# Nanobody variants against a stress responsive alpha-beta barrel domain protein

The target is a stress responsive alpha-beta barrel domain protein from Bacillota.

Target sequence: MIQHIVMFKFKESANGKTKAENLREAKEKMMALKDQIPEIQEMEVHFAAEGAAPTNYDYILVSKFNNMEELAIYQKHPAHVAFGKFVTELREPDGRACMDYVL

Starting nanobody, numbered sequentially along the chain: EVQLVESGGGVVQPGGSLRLSCAASGFAVSKNVMYWYRQAAGIERELIASISRRGIIWYVDSVKGRFTISRDNSENTMYLQMNSLRAEDTGLYYCAALIPSKEYGIYDAELYWGQGTLVTVSS

This is the structural model for those sequences.
Amino acid sequence: MIQHIVMFKFKESANGKTKAENLREAKEKMMALKDQIPEIQEMEVHFAAEGAAPTNYDYILVSKFNNMEELAIYQKHPAHVAFGKFVTELREPDGRACMDYVL
Amino acid sequence: EVQLVESGGGVVQPGGSLRLSCAASGFAVSKNVMYWYRQAAGIERELIASISRRGIIWYVDSVKGRFTISRDNSENTMYLQMNSLRAEDTGLYYCAALIPSKEYGIYDAELYWGQGTLVTVSS
């Protein structure tokens, strides 16, 4: 099993919406991929806790895949590519971190 | 060389059926993720069905229960059986495949498209 972790730092506002509104929309769009992309075994999205350090990330994806090949298929899936373009408008340019590890 | 050629489009009355074919060369349909898209006039291409490398199938809600994706490995061909056709199903239908590079596999994969086949549903 592969654990796929992604964190985003969001802009304070983007596309005419606040950070809170954009976080909510991004979570909804990400969770919709679960039904569309069968390679996703588990998927959770969470927001930063109230009172967390302001320099911390705002958004975390915690997901699982059977292996690195299925993770790559997920990343190349057209619906995921579309999500990536969407979230790039919402996050800071250097506001993405990712780690993949073996379970 | 990777090629995808769609066929089987045509004019059909509402409630009718068509079977689209996507003949593949340069890769095996059984070993690759494949997709069906459709494009109505003035609208962006819409992903309507997919089949994973493990054979797991997904359909968009508007076609679920009416369309069936399948593969024939001996013909190296993917199919879309379209039943109970409606006027809103009219459009250009494309197949697509996610093809790994020979050097880096799925990590450097690209999406390849056919040229499309036209489906017209009209009385």

Every structure described here, and every gain, loss or lack of change in binding, is computed rather than measured.

## CDR3 and the target helix

The binder's Tyr107 rests against target Met68 and Ala72, while its Tyr104 makes no steady contact. Does Y104D/Y107W strengthen or weaken the complex?

Prediction: It strengthens it greatly, and both swaps are carried forward. Trp107 lies against target Met68 and Glu69, and Asp104 has no steady partner. Binder Pro100 takes over from Ile106 against target Glu69 and Ile73, and binder Ser52 meets target Pro38. The larger ring may reseat the loop, though neither swap is tested alone.

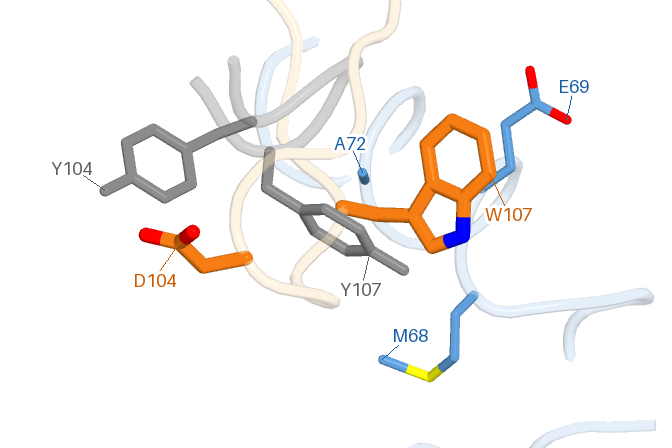
Y107W and Y104D with target Met68, Glu69 and Ala72, showing old side chains in gray, new ones in orange and target residues in blue. Only one of the repeated predictions is pictured each time, with dashes for its possible hydrogen bonds; only those that persist from model to model count as bonds in the text.

In the best design so far, Leu98 touches target Ile73 and Lys76, and Asp108 forms a salt bridge with that lysine. What happens to binding with L98Y/D108Y?

Prediction: It gets much weaker, and the variant is dropped. No reliable bound arrangement emerges. Plausibly two bulky rings crowd the target helix while Lys76 loses its charged partner.

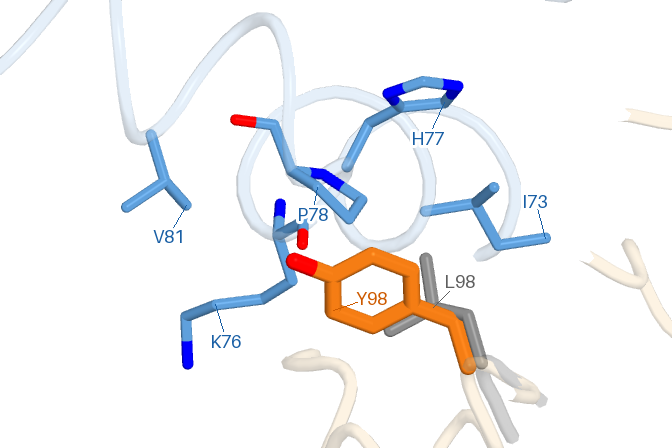
L98Y laid onto the earlier design's pose, with target Ile73, Lys76, His77 and Pro78.

The binder's Ala109 also sits against target Lys76. How does A109K alter the interaction?

Prediction: The interaction is sharply diminished, so alanine stays. The binder cannot be placed with confidence. A long, positive side chain probably fits poorly where a methyl group sat beside another lysine.

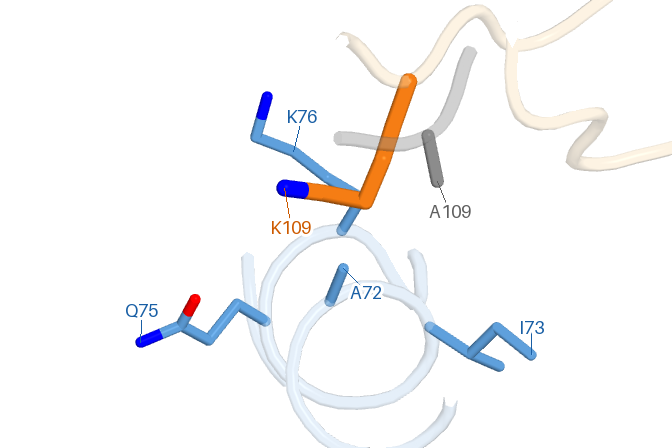
A109K laid onto the earlier design's pose, with target Ala72, Ile73, Gln75 and Lys76.

## CDR2 and its neighbors

Binder Arg53 forms a salt bridge with target Glu69 and touches Ile73, and Pro100 in CDR3 touches both. How would R53Y/P100M change engagement with the target?

Prediction: It weakens engagement, and neither swap is kept. Tyr53 hydrogen-bonds to target Glu70 and leans on Glu70 and Ile73, while Met100 meets target Ala72 and Ile73. Binder Val33 gains contact with Ile73, and binder Ser52 leaves target Pro38. Losing a charge pair on this acidic patch may be the cost, but methionine could contribute.

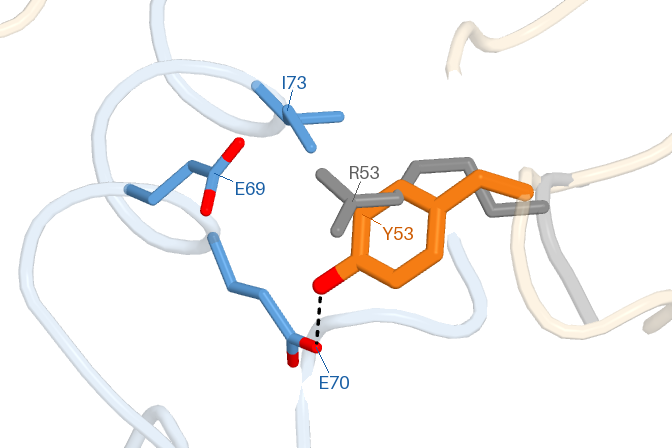
R53Y with target Glu69, Glu70 and Ile73.

Binder Arg53 again starts against target Glu69 and Ile73. Does R53K strengthen or weaken the complex?

Prediction: It does neither, and arginine stays. Lys53 keeps the salt bridge but no longer touches Ile73. Once more binder Val33 gains target Ile73 and binder Ser52 loses target Pro38, so those shifts seem harmless. The positive charge probably matters more than which side chain supplies it.

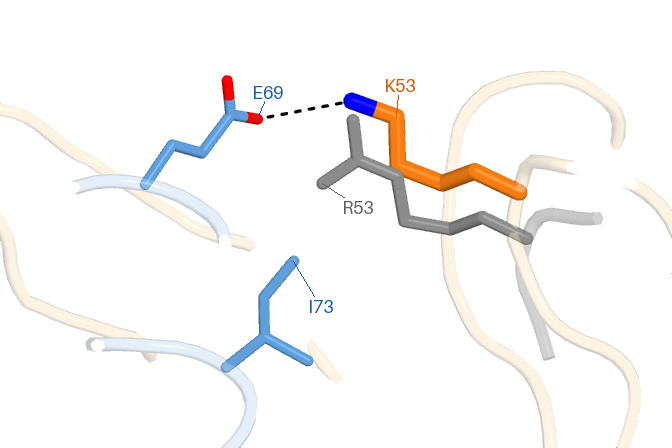
R53K with target Glu69 and Ile73.

The binder's Trp58 lies against target Gln36. What happens to binding if we go with W58L?

Prediction: It is roughly unchanged, and tryptophan is retained. Leu58 still reaches Gln36, although binder Tyr37 and Leu111 lose touch with target Pro78. A medium-sized hydrophobic side chain appears to be enough here.

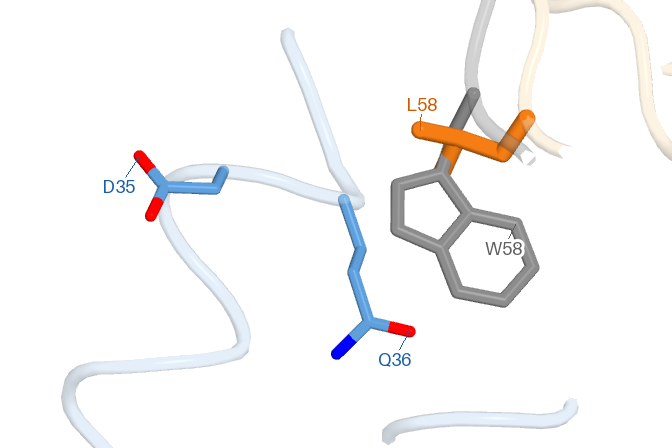
W58L with target Asp35 and Gln36.

Nearby, binder Ile56 rests on target Pro38. How does I56L alter the interaction?

Prediction: It leaves the interaction about the same, so isoleucine stays. Leu56 keeps Pro38 and also reaches target Gln36. Either isomer seems able to cover the nonpolar proline ring, and the added contact brings no evident benefit.

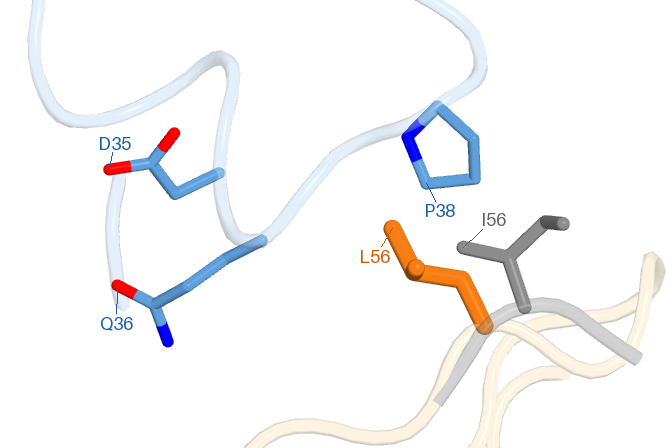
I56L with target Asp35, Gln36 and Pro38.

Binder Arg53 pairs with target Glu69 and touches Ile73, while binder Trp58 covers target Gln36. How would R53Y/W58H change engagement?

Prediction: It weakens engagement greatly, and the variant is set aside. Tyr53 touches and hydrogen-bonds to target Glu70. His58 lies against target Asp35 and Gln36, bonding to the Asp35 backbone, and binder Ser52 loses target Pro38. The new hydrogen bonds apparently cannot repay the lost salt bridge and nonpolar surface, though each swap's share is unknown.

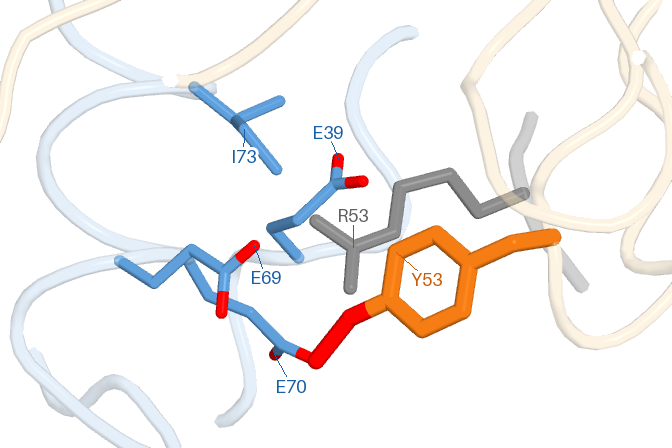
R53Y with target Glu39, Glu69, Glu70 and Ile73.

## The loops around target Ile73 and Pro38

Binder Leu98 sits against target Ile73 and Lys76, and binder Asp108 pairs with Lys76. Does L98F/D108E strengthen or weaken the complex?

Prediction: It weakens it severely and is not kept. Glu108 preserves the salt bridge, but Phe98 leaves Ile73 and lies against target Lys76, His77 and Pro78. Binder Tyr35 and Tyr37 lose Pro78, and binder Val33 replaces Arg53 against Ile73. The ring may displace its neighbors, although the longer acid could also strain the loop.

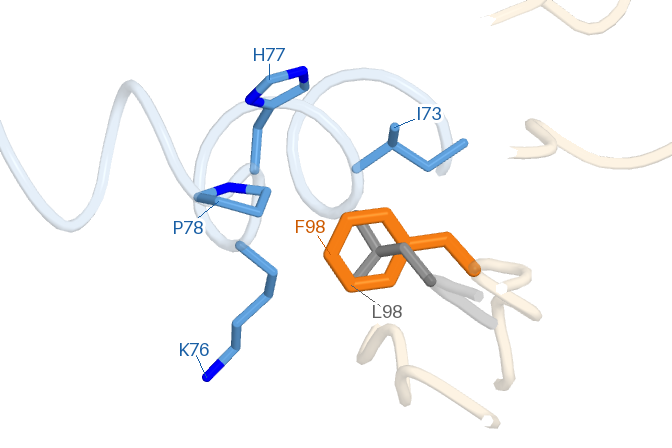
L98F with target Ile73, Lys76, His77 and Pro78.

Val33 in the binder's CDR1 only grazes target Glu39 and Ile73, while binder Pro100 contacts target Glu69 and Ile73. What happens to binding with V33T/P100V?

Prediction: It improves, and this becomes the best design so far. Thr33 brushes the same residues, and Val100 keeps only Ile73. The contacts do not explain the gain, and it cannot be assigned to either swap.

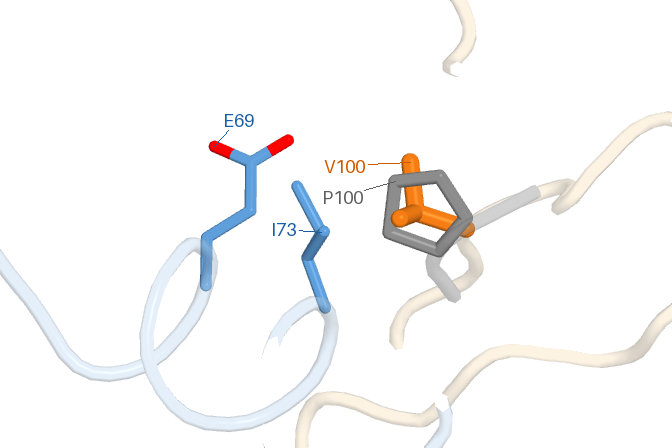
P100V with target Glu69 and Ile73.

Ile57 in the binder's CDR2 has no lasting contact with the target. How does I57P alter the interaction?

Prediction: The interaction is enhanced, and the swap is carried forward. Pro57 has no steady partner either, so the effect is presumably indirect. Proline restricts the backbone and might steady binder Ile56 and Trp58, which do touch the target.

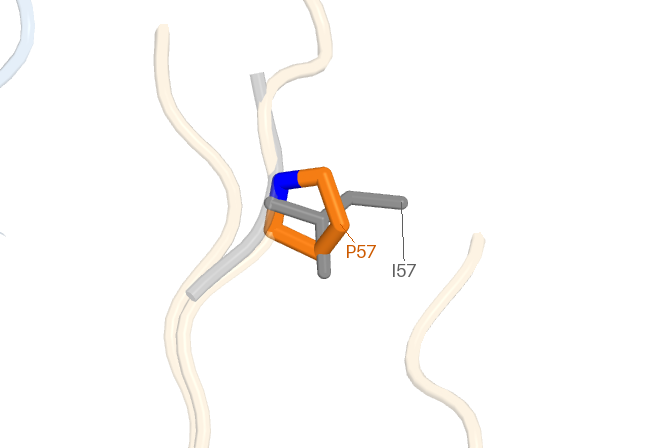
I57P, with no target residue close enough to be drawn.

## The surface from target Met68 to Pro78

Binder Leu98 contacts target Ile73 and Lys76, and binder Trp107 covers target Met68 and Glu69. How would L98F/W107Y change engagement?

Prediction: It weakens engagement sharply, and both swaps are dropped. Tyr107 keeps the same partners, while Phe98 adds target His77 and Pro78. Binder Thr33 and Trp58 gain hydrogen bonds to target Glu39 and the Asp35 backbone, respectively, and binder Ala109 reaches target Ala72. Yet binder Tyr35 and Leu111 lose Pro78. Phenylalanine again seems to crowd that site, and the smaller ring at 107 may add to the loss.

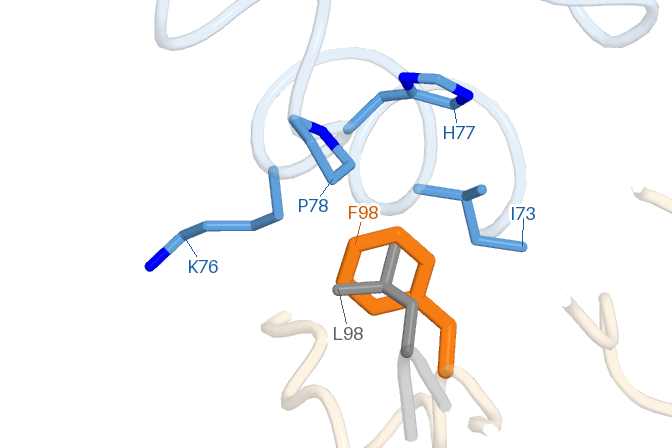
L98F with target Ile73, Lys76, His77 and Pro78.

The binder's Val100 leans on target Ile73. Does V100L strengthen or weaken the complex?

Prediction: It does neither, so valine stays. Leu100 holds Ile73 and extends to target Glu69. Valine probably already supplies the useful hydrophobic contact.

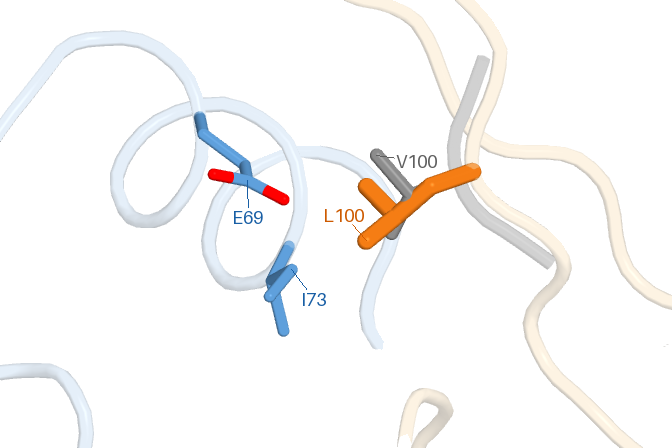
V100L with target Glu69 and Ile73.

Tyr35 in CDR1 lies against target His77 and Pro78, and binder Trp107 against target Met68 and Glu69. What happens to binding with Y35P/W107S?

Prediction: It gets weaker, and the variant is dropped. Pro35 scarcely reaches Pro78, and Ser107 retains only Met68. Removing both rings likely uncovers nonpolar surface at each end of this stretch, and proline may also disturb the binder's backbone.

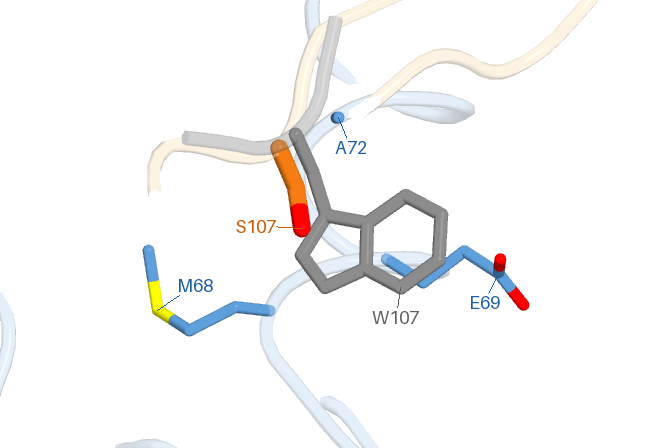
W107S with target Met68, Glu69 and Ala72.

Binder Tyr35 again starts on target His77 and Pro78, with binder Trp58 on target Gln36. How does Y35T/W58S alter the interaction?

Prediction: The interaction is diminished, so both aromatic residues stay. Ser58 still touches Gln36, but Thr35 only skims Pro78. Both variants that shorten residue 35 lose ground, suggesting that its reach matters, though each includes a second swap.

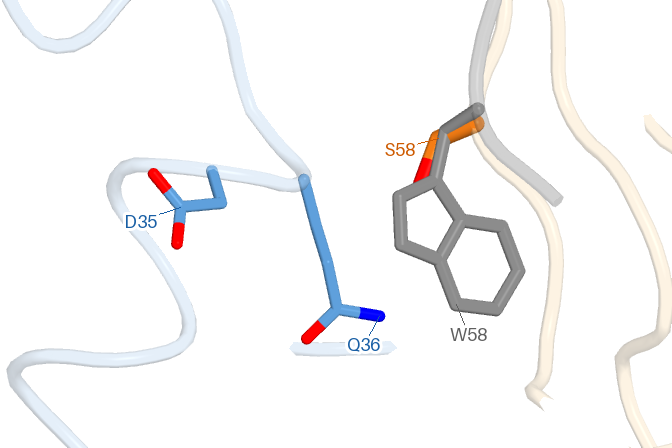
W58S with target Asp35 and Gln36.

The methyl group of binder Ala109 sits beside target Lys76. How would A109R change engagement?

Prediction: It weakens engagement greatly, and alanine is retained. The modelled complex is too uncertain to read contacts from. As with lysine, bulk and charge repulsion are both plausible causes.

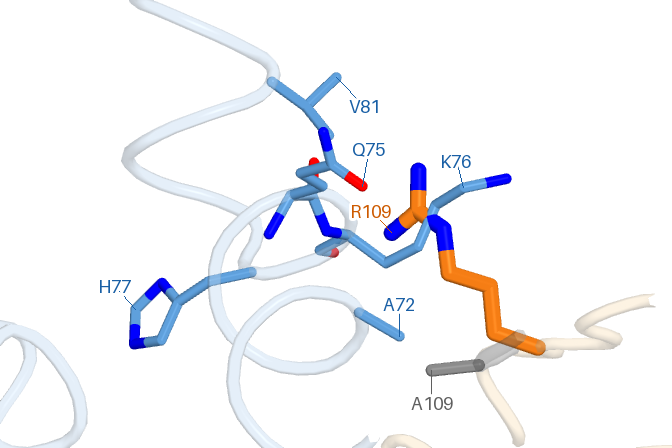
A109R laid onto the earlier design's pose, with target Ala72, Gln75, Lys76 and His77.

Binder Arg53 pairs with target Glu69 and touches Ile73, while binder Ala109 abuts target Lys76. Does R53Y/A109L strengthen or weaken the complex?

Prediction: It weakens it severely and is not kept. Tyr53 trades the salt bridge for a hydrogen bond to target Glu70, touching Glu39, Glu70 and Ile73. Leu109 spreads over target Ala72, Ile73 and Lys76, while binder Asp108 loses its salt bridge to Lys76 and binder Leu111 leaves target Pro78. Even uncharged bulk at 109 may disrupt its neighbors, though R53Y could account for some of the loss.

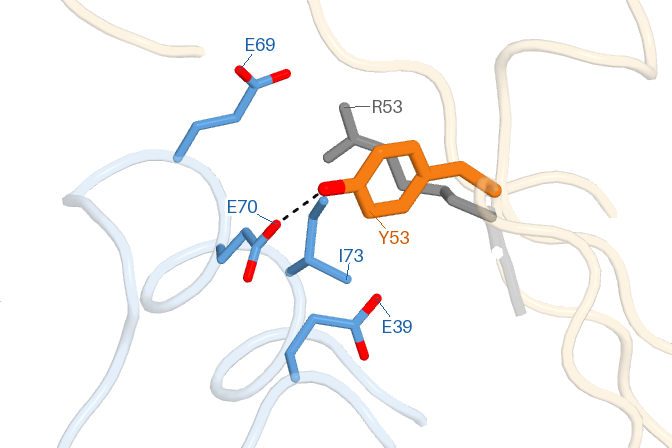
R53Y with target Glu39, Glu69, Glu70 and Ile73.

## The whole interface

The best design overall carries V33T/I57P/P100V/Y104D/Y107W and is predicted to bind far better than the starting nanobody.

Its sequence: EVQLVESGGGVVQPGGSLRLSCAASGFAVSKNTMYWYRQAAGIERELIASISRRGIPWYVDSVKGRFTISRDNSENTMYLQMNSLRAEDTGLYYCAALIVSKEDGIWDAELYWGQGTLVTVSS

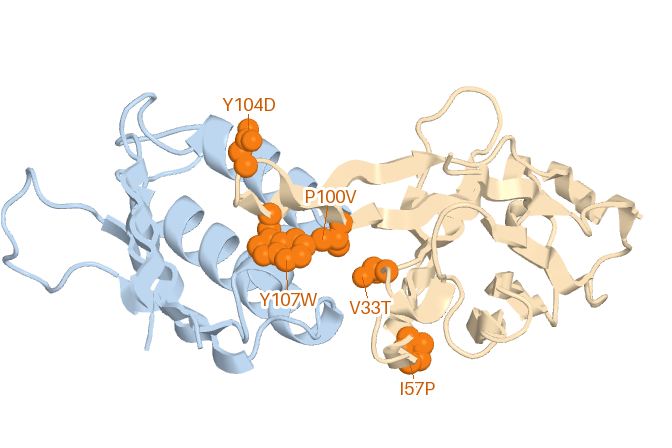
The whole final complex, with the target in pale blue, the binder in pale orange and side chains that differ from the start as orange spheres.

The predictions favor a binder that covers the target's nonpolar side chains from Met68 to Pro78 and pairs with the charges among them. On the binder, that means a positive residue at 53, arginine or lysine, for target Glu69, and Asp108 for target Lys76. Leu98 and either valine or leucine at 100 suit target Ile73. Tyr35, supported by Tyr37 and Leu111, covers target Pro78. Tryptophan at 107 over target Met68 is favored together with Asp104, as is Thr33 together with Val100.

Around target Gln36 and Pro38 the predictions are more tolerant, accepting isoleucine or leucine at binder position 56 and tryptophan or leucine at 58, with proline favored between them.

They disfavor long or positive side chains in place of binder Ala109. On the evidence of paired swaps only, they also disfavor aromatic rings at 98, tyrosine at 53 and short side chains at 35. In these models, added contacts do not appear to compensate for breaking a salt bridge or crowding the residues around target Pro78.